The starting design is a nanobody against SpoVG, a bacterial putative septation protein. Its CDR loops sit across a strand and a helix of the target, while its framework meets the helix's end and the loop beyond.

Target sequence: MQITDIKIRRIYQDNRLRALVSLTLDGELAVHDIKVIEGPERLFVAMPSRRDDNGTFRDIVHPITSDMRQRVESQILAAYHAYIDALKSTRDIQPKEEAPAENAPAQEE

Starting nanobody: EVQLVESGGGLVQAGGSLRLFCAASGFTSSYSITAWLRQAPGKRREWVATIANNGYTDYADSVKDRFTISRDNAKNTVSLQMNSLKPEDTAIYFCARLDFTITGGSETLFPYWGQGTQVTVSS

In silico complex, binder last:
Amino acid sequence: MQITDIKIRRIYQDNRLRALVSLTLDGELAVHDIKVIEGPERLFVAMPSRRDDNGTFRDIVHPITSDMRQRVESQILAAYHAYIDALKSTRDIQPKEEAPAENAPAQEE
Amino acid sequence: EVQLVESGGGLVQAGGSLRLFCAASGFTSSYSITAWLRQAPGKRREWVATIANNGYTDYADSVKDRFTISRDNAKNTVSLQMNSLKPEDTAIYFCARLDFTITGGSETLFPYWGQGTQVTVSS
Repeated sequence: MQITDIKIRRIYQDNRLRALVSLTLDGELAVHDIKVIEGPERLFVAMPSRRDDNGTFRDIVHPITSDMRQRVESQILAAYHAYIDALKSTRDIQPKEEAPAENAPAQEE
Repeated sequence: EVQLVESGGGLVQAGGSLRLFCAASGFTSSYSITAWLRQAPGKRREWVATIANNGYTDYADSVKDRFTISRDNAKNTVSLQMNSLKPEDTAIYFCARLDFTITGGSETLFPYWGQGTQVTVSS
């Protein structure tokens, strides 16, 4: 089972909850409401959960093998960090002169 | 065809306000990061503000509390409300957009740029 897409749906600032994430498995199944959370020593990933009749939160979707747990966590955290790096890099944008990329001047007559 | 078009620039007296717009067309991704930058005569282009469609905003210290970046998803536009303008804010203002993907990682993070709109603040 492969993780085929990861979307950072929401970013929170100044909160232990850092992001809401969706992932797609094998291009066929989406899992929503995955959370990136600041723990005491590191970020971790929490799977979607629901409050049961006793008020206890239980995961409704979760990996059942250690390999899948590690891949889900490591790939989601890598995607989160890549997105945060992209956001922060906007502070240092230094295009080389005429922006040699394909966004030629949009001045149309 | 992918295009960004800035508008709303002009001449304004110090203390005044302007609202800039960045209209996007031809983009197919809803997952975007948009930044405003400015370039004053004889200076390097500098970052002003960033907005992402997922709730992130950030501002340069020099404009914090005076400028507000916002997004209108229905019109596919990003705007920059500029209040309490100073002569130091005189510049050409550009918008830049990145449609983020996990596979992104180019050294040029923002491949799409507008032509810029002139803002002139007189004393």

Every structure and outcome here is computed, with nothing measured in a lab. Residues are numbered sequentially along each chain, not by an antibody scheme. Each step mutates the running best, initially this nanobody.

## Step 1

Binder Y31 lies against target K7, I8 and Y83 and hydrogen-bonds to the I8 backbone. Binder A35 meets target T90, binder Y56 meets target Q13 and L87, and binder P111 has no steady partner. Which way does binding move with Y31A+A35L+Y56R+P111G?

Prediction: Sharply downward. No reliable pose emerges. Stripping aromatic rings from the interface is a plausible cause, though no single mutation can be blamed.

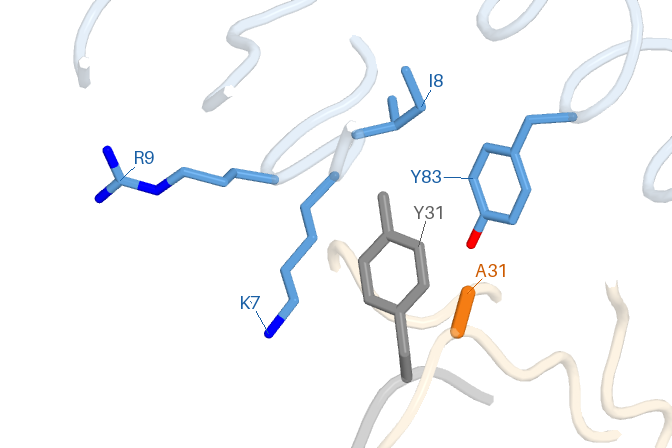
Y31A overlaid on the earlier pose, with the old side chain gray, the new one orange, and target K7, I8 and Y83 blue. Dashes in these pictures mark polar contacts in a single prediction; the text goes by what most predictions agree on, which may be fewer bonds.

## Step 2

In CDR2, N54 touches target R10 and hydrogen-bonds to Y83 and the I8 backbone. In CDR3, L109 grazes target A86 and S89. How does N54M+L109A shift affinity?

Prediction: Affinity is likely about unchanged, and the running best stays. The pose shifts, M54 rests on target R9, and binder A109 has no steady contact. New packing may offset the lost hydrogen bonds.

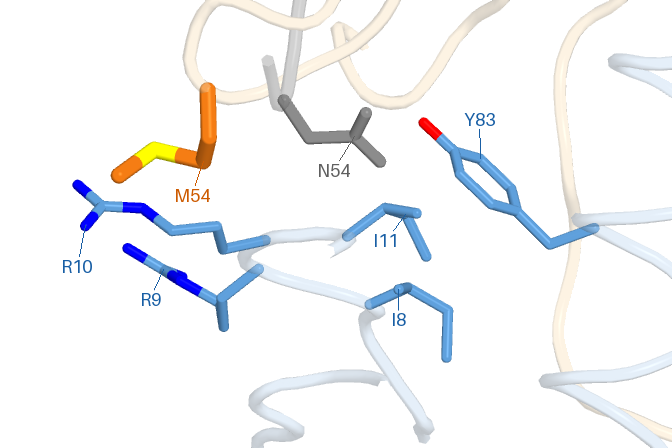
N54M near target I8, R9, R10 and Y83.

## Step 3

Y31 in CDR1 spans the target's strand and helix, while A52 in CDR2 brushes target Y83 and L87. Is Y31W+A52F tolerated without loss of affinity?

Prediction: No, much affinity is lost. The binder cannot be placed with confidence. Both side chains grow, so crowding around target Y83 is a reasonable guess.

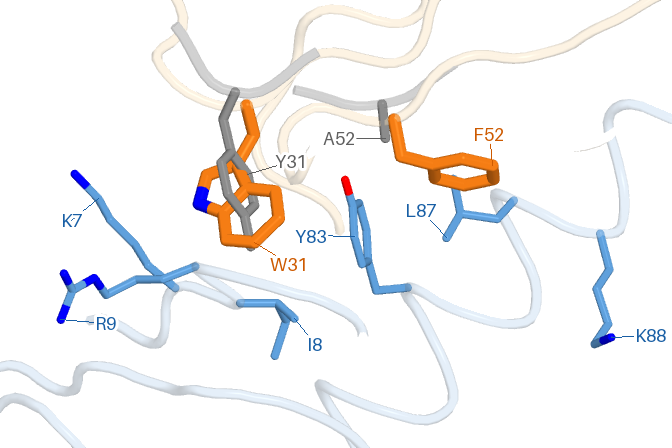
Y31W+A52F overlaid on the earlier pose, near target I8, Y83 and L87.

## Step 4

Binder I33 rests on target Y83, A86 and L87. In CDR2, N54 bonds to target I8 and Y83, Y56 covers target Q13 and L87, and T57 skims target Q13. Where does binding go with I33Y+N54I+Y56H+T57S?

Prediction: Far downward. Without a dependable pose, the effects of added bulk and altered polarity cannot be separated.

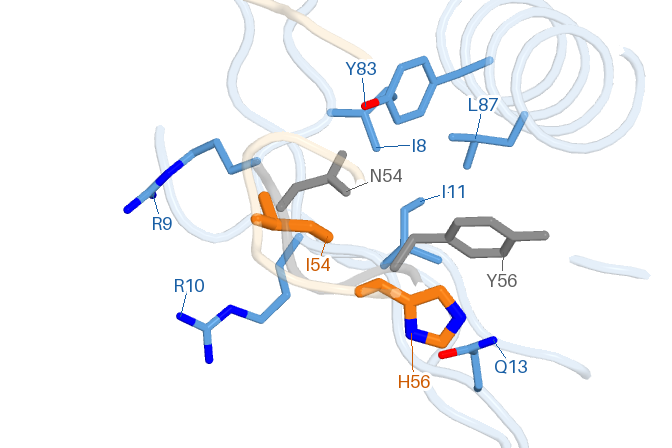
N54I+Y56H overlaid on the earlier pose, near target I8, Q13, Y83 and L87.

## Step 5

Binder Y31 engages target K7, I8 and Y83, whereas binder L109 only skirts the helix. How does Y31V+L109V shift affinity?

Prediction: Affinity likely drops. The pose becomes uncertain. Valine lacks tyrosine's reach and hydroxyl, which may matter more than the trimming of L109.

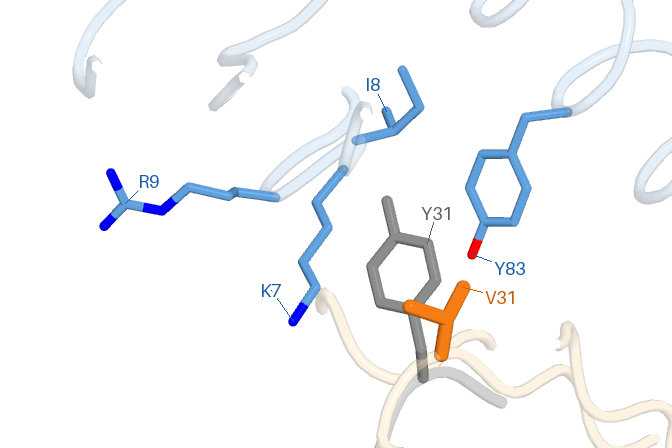
Y31V overlaid on the earlier pose, near target K7, I8 and Y83.

## Step 6

D58 in CDR2 forms a salt bridge with target R91, at the helix's end. Is D58S tolerated?

Prediction: No, affinity falls steeply. This mutation alone leaves no convincing pose. Neutral serine cannot pair charges with arginine, suggesting that the salt bridge is an anchor.

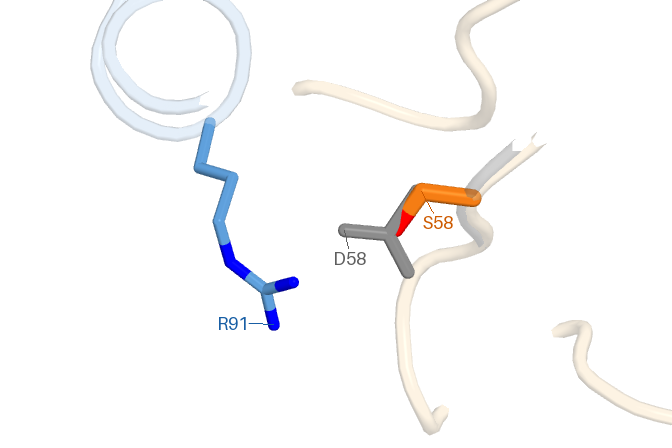
D58S overlaid on the earlier pose, near target R91.

## Step 7

I33 in CDR1 covers a hydrophobic patch formed by target Y83, A86 and L87. Which way does binding move with I33G?

Prediction: Sharply downward. No clear pose remains. Glycine probably leaves the patch uncovered and may also loosen the binder's backbone.

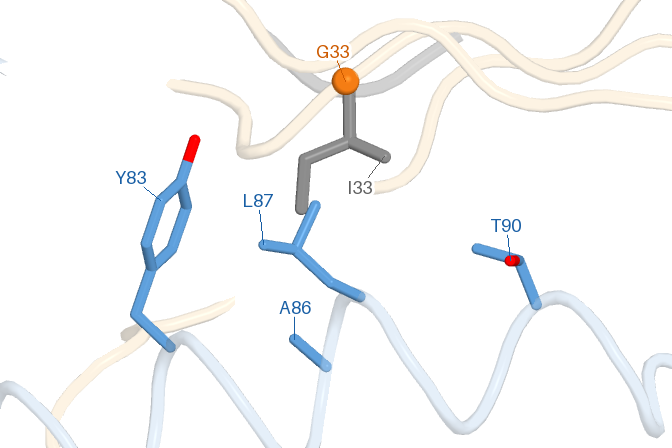
I33G overlaid on the earlier pose, near target Y83, A86 and L87.

## Step 8

T57 in CDR2 just reaches target Q13, and F110 in CDR3 leans on target T90 and I93. How does T57I+F110H shift affinity?

Prediction: Affinity likely rises greatly, making this the running best. The I57 backbone hydrogen-bonds to target Q13, while binder H110 has no steady contact. Binder I102 gains target I8, and binder Y31 leaves target K7. Isoleucine may settle CDR2 against the target, but either mutation could drive the gain.

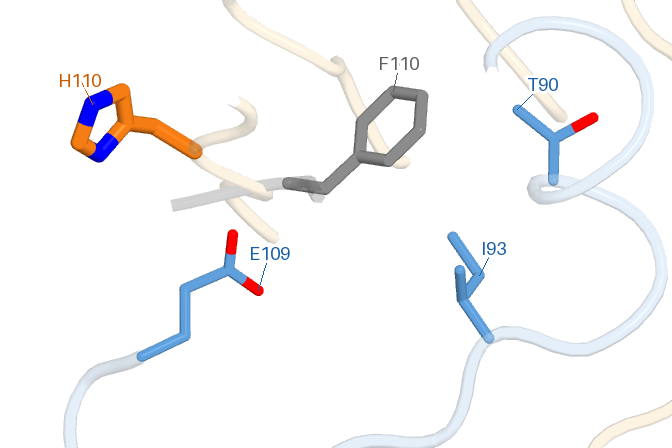
F110H near target T90 and I93.

## Step 9

Binder N54 now touches target R10, I11 and Y83, hydrogen-bonding to Y83 and the backbones of I8 and I11. Is N54D tolerated?

Prediction: No, the loss of affinity is large. D54 keeps only target Y83, and binder I57 and I102 lose their new contacts. Aspartate's side chain cannot donate a hydrogen bond, and its charge probably sits poorly beside the strand's backbone carbonyls.

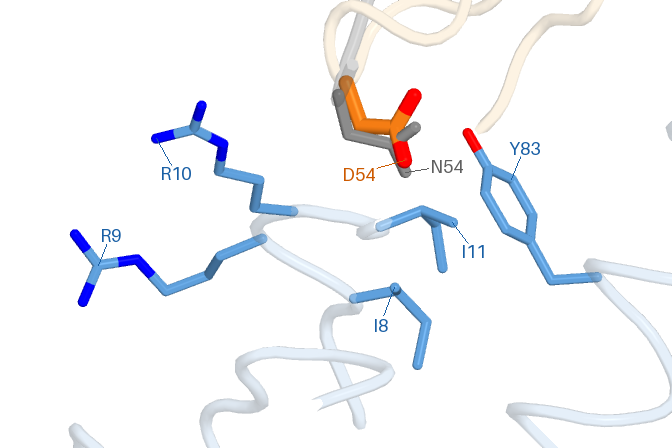
N54D near target I8, R10, I11 and Y83.

## Step 10

Binder Y31 holds target I8 and Y83. In CDR2, G55 grazes target I11 and Q13, and its neighbour Y56 covers both plus target L87. Binder P111 has no regular partner. Where does binding go with Y31R+G55Y+Y56T+P111L?

Prediction: Far downward. No trustworthy pose is found. Lost aromatic packing may contribute, as may strain from replacing a loop glycine.

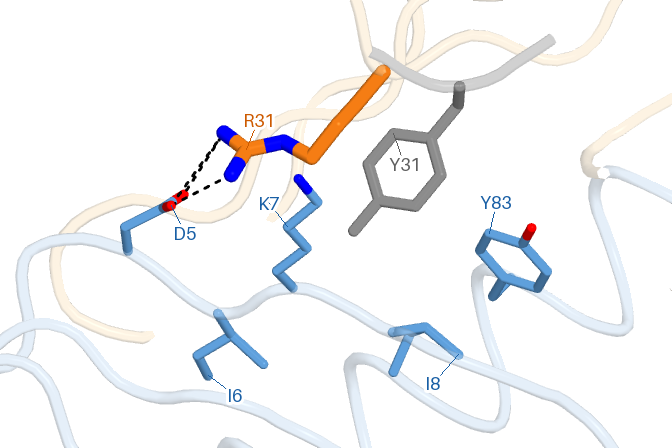
Y31R near target K7, I8 and Y83.

## Step 11

T50 in CDR2 touches and hydrogen-bonds to target T90, and I102 in CDR3 sits against target I8 and A79. How does T50S+I102N shift affinity?

Prediction: Affinity likely drops sharply. S50 keeps the bond without the packing, and N102 merely brushes target D5. Binder I33 gains target T90, but binder Y31 and A35 lose target Y83 and T90, respectively. Reduced hydrophobic contact is the likely cost.

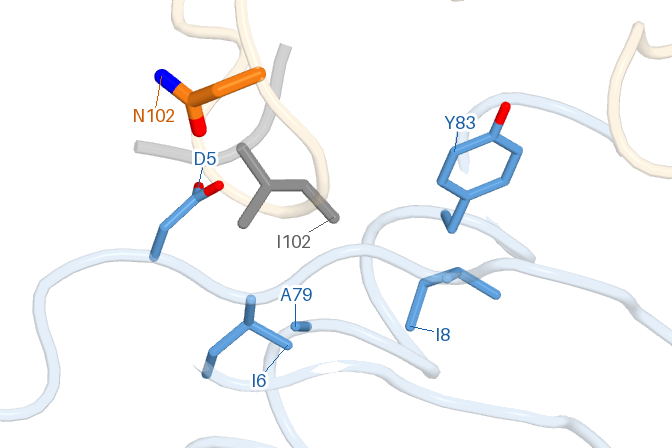
I102N near target D5, I8 and A79.

## Step 12

S30 in CDR1 has no lasting contact with the target. Is S30D tolerated?

Prediction: Yes, affinity even improves, and S30D joins the running best. D30 forms a salt bridge with target K7, and framework R44 gains contact with target Q94. The acid appears to complement a positive charge at the interface's edge.

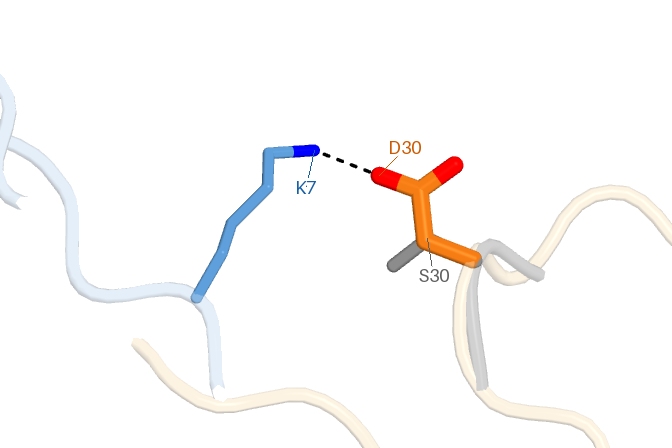
S30D near target K7.

## Step 13

Binder I33 rests on target Y83 and L87, while binder N54 bonds to target I8, I11 and Y83 and touches R10. Which way does binding move with I33Y+N54T?

Prediction: Sharply downward. Y33 contacts target A86, L87 and T90, bonding to the A86 backbone but leaving Y83. T54 keeps the bonds to target I11 and Y83 but loses the one to I8. Other contacts come and go, and they do not clearly explain so large a drop.

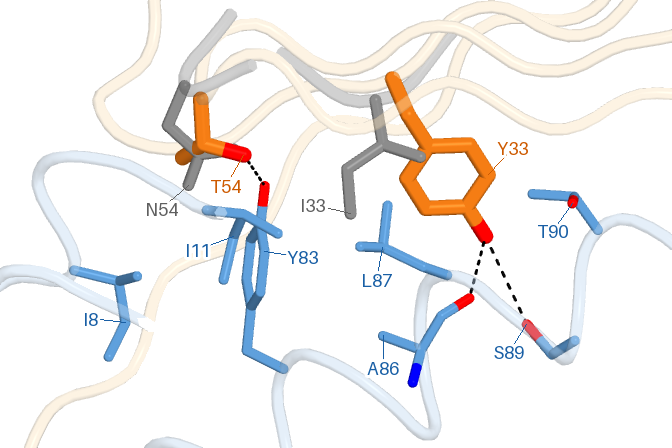
I33Y+N54T near target I8, I11, Y83, A86 and L87.

## Step 14

Binder A52 lightly touches target Y83 and L87. In CDR3, F100 covers target A82, Y83 and A86, E107 grazes target A82, and T103 has no steady partner. How does A52S+F100Y+T103S+E107P shift affinity?

Prediction: Affinity likely rises, and all four mutations enter the running best. Y100 stays on target Y83 and A86 and hydrogen-bonds to the Y83 backbone, while P107 settles against target A82. Binder S52 and S103 add no contacts, and binder A35 and I102 lose their packing. A better fit along the helix may explain the gain, though no mutation is isolated.

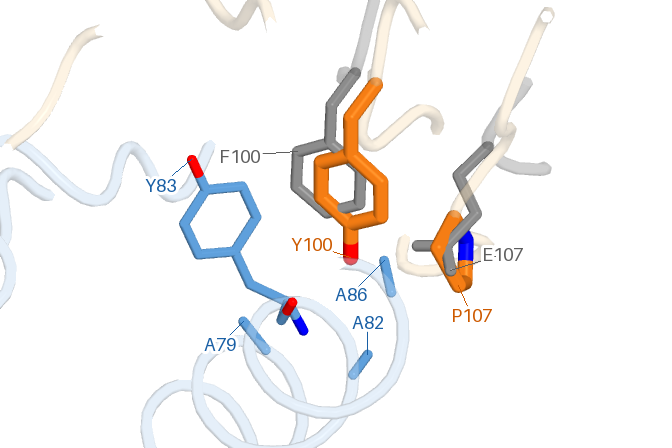
F100Y+E107P near target A82, Y83 and A86.

## Step 15

Binder S52 sits at the fringe of target Y83 and L87, and P111 in CDR3 still lacks a partner. Is S52N+P111L tolerated?

Prediction: No, affinity falls steeply. N52 bonds to target Y83 and touches L87, and L111 reaches target I93. However, binder N54 loses target Y83 while picking up R9 and R10. The new asparagine may displace it, so added contacts need not mean a better fit.

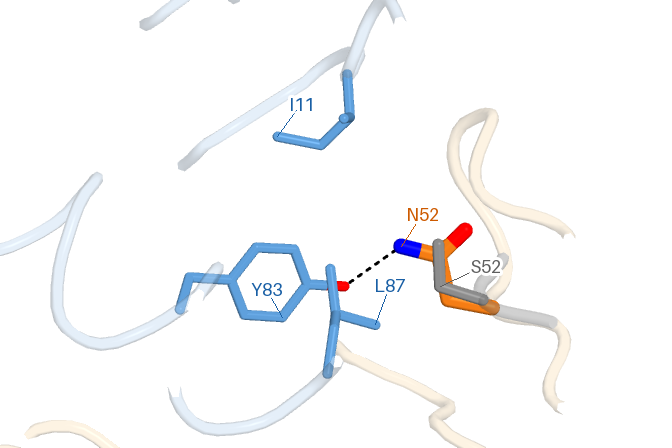
S52N near target I11, Y83 and L87.

## Step 16

Binder N53 skims target Y83, binder N54 and Y100 hydrogen-bond to that residue, and binder D58 pairs with target R91. Where does binding go with N53D+N54D+D58W+Y100R?

Prediction: Far downward. The binder finds no reliable placement. This fits the earlier costs of N54D and of removing the acid at position 58.

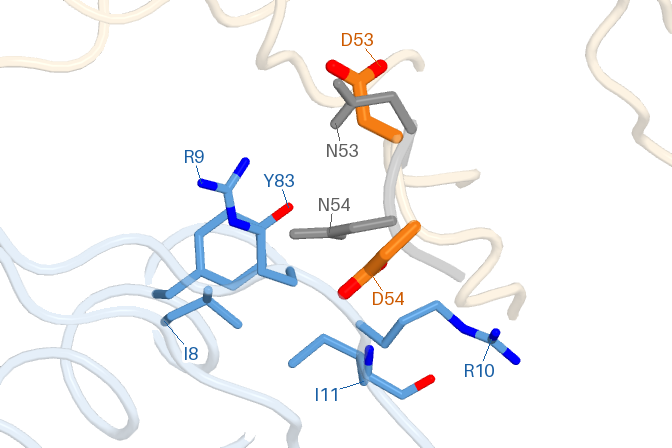
N53D+N54D overlaid on the earlier pose, near target I8, I11 and Y83.

## Step 17

Binder S52 borders target Y83 and L87, and binder I57 bonds to target Q13. In CDR3, Y100 holds target Y83 and A86, while S103 makes no steady contact. How does S52L+I57T+Y100F+S103N shift affinity?

Prediction: Affinity likely drops sharply. The pose is unresolved. Leucine may crowd position 52, and the reversions at 57 and 100 may undo useful hydrogen bonds.

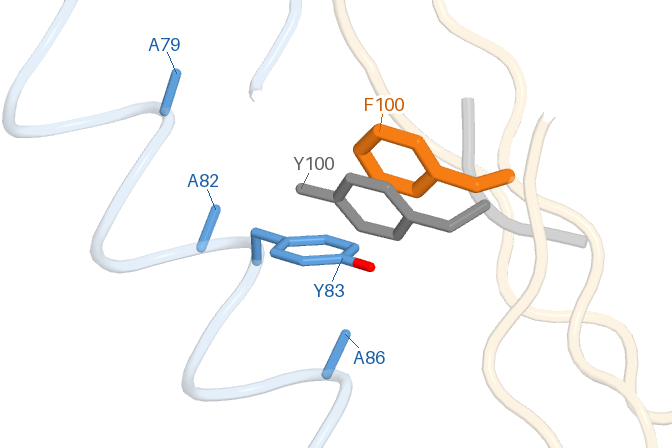
Y100F overlaid on the earlier pose, near target A82, Y83 and A86.

## Step 18

Binder D30 pairs its charge with target K7. Is D30S tolerated?

Prediction: Yes, affinity is about unchanged, and the running best keeps D30. S30 hydrogen-bonds to target K7, which binder Y31 also touches again. These contacts may compensate, so the salt bridge seems dispensable in this background.

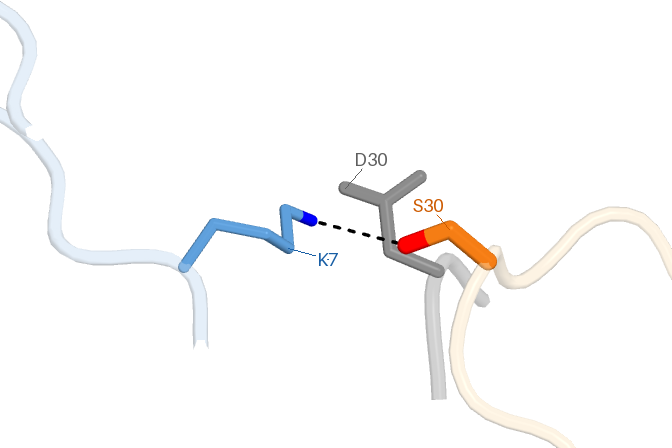
D30S near target K7.

## What this target wants

The overall best design comes from step 14 and carries S30D+A52S+T57I+F100Y+T103S+E107P+F110H. Its modelled interface is confident, and it is predicted to bind far better than the start.

Final nanobody: EVQLVESGGGLVQAGGSLRLFCAASGFTSDYSITAWLRQAPGKRREWVATISNNGYIDYADSVKDRFTISRDNAKNTVSLQMNSLKPEDTAIYFCARLDYTISGGSPTLHPYWGQGTQVTVSS

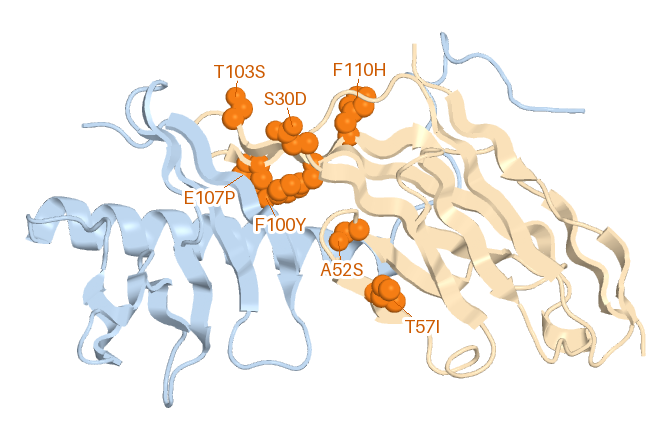
The final complex, with the target pale blue, the binder pale orange and side chains that differ from the start as orange spheres.

The predictions favor a binder that surrounds target Y83 and holds both strand and helix. On the binder, that means tyrosine at 31, a branched hydrophobic residue at 33, and an acid at 58 facing target R91. Asparagine at 54 links strand and helix, although methionine is tolerated there in a variant with a shifted pose. Binder Y56 covers target I11, Q13 and L87, while binder L37, R45, W47, T50 and W113 line the target from T90 to P95.

The predicted gains come from I57 with H110, from the group containing Y100 and P107, and from an acid at 30 whose benefit depends on context. The predictions argue most directly against glycine at 33, aspartate at 54 and serine at 58. Replacing Y31 or Y56, putting tyrosine at 33, or growing position 52 beyond serine also looks unfavorable, though that evidence comes only from combined mutations.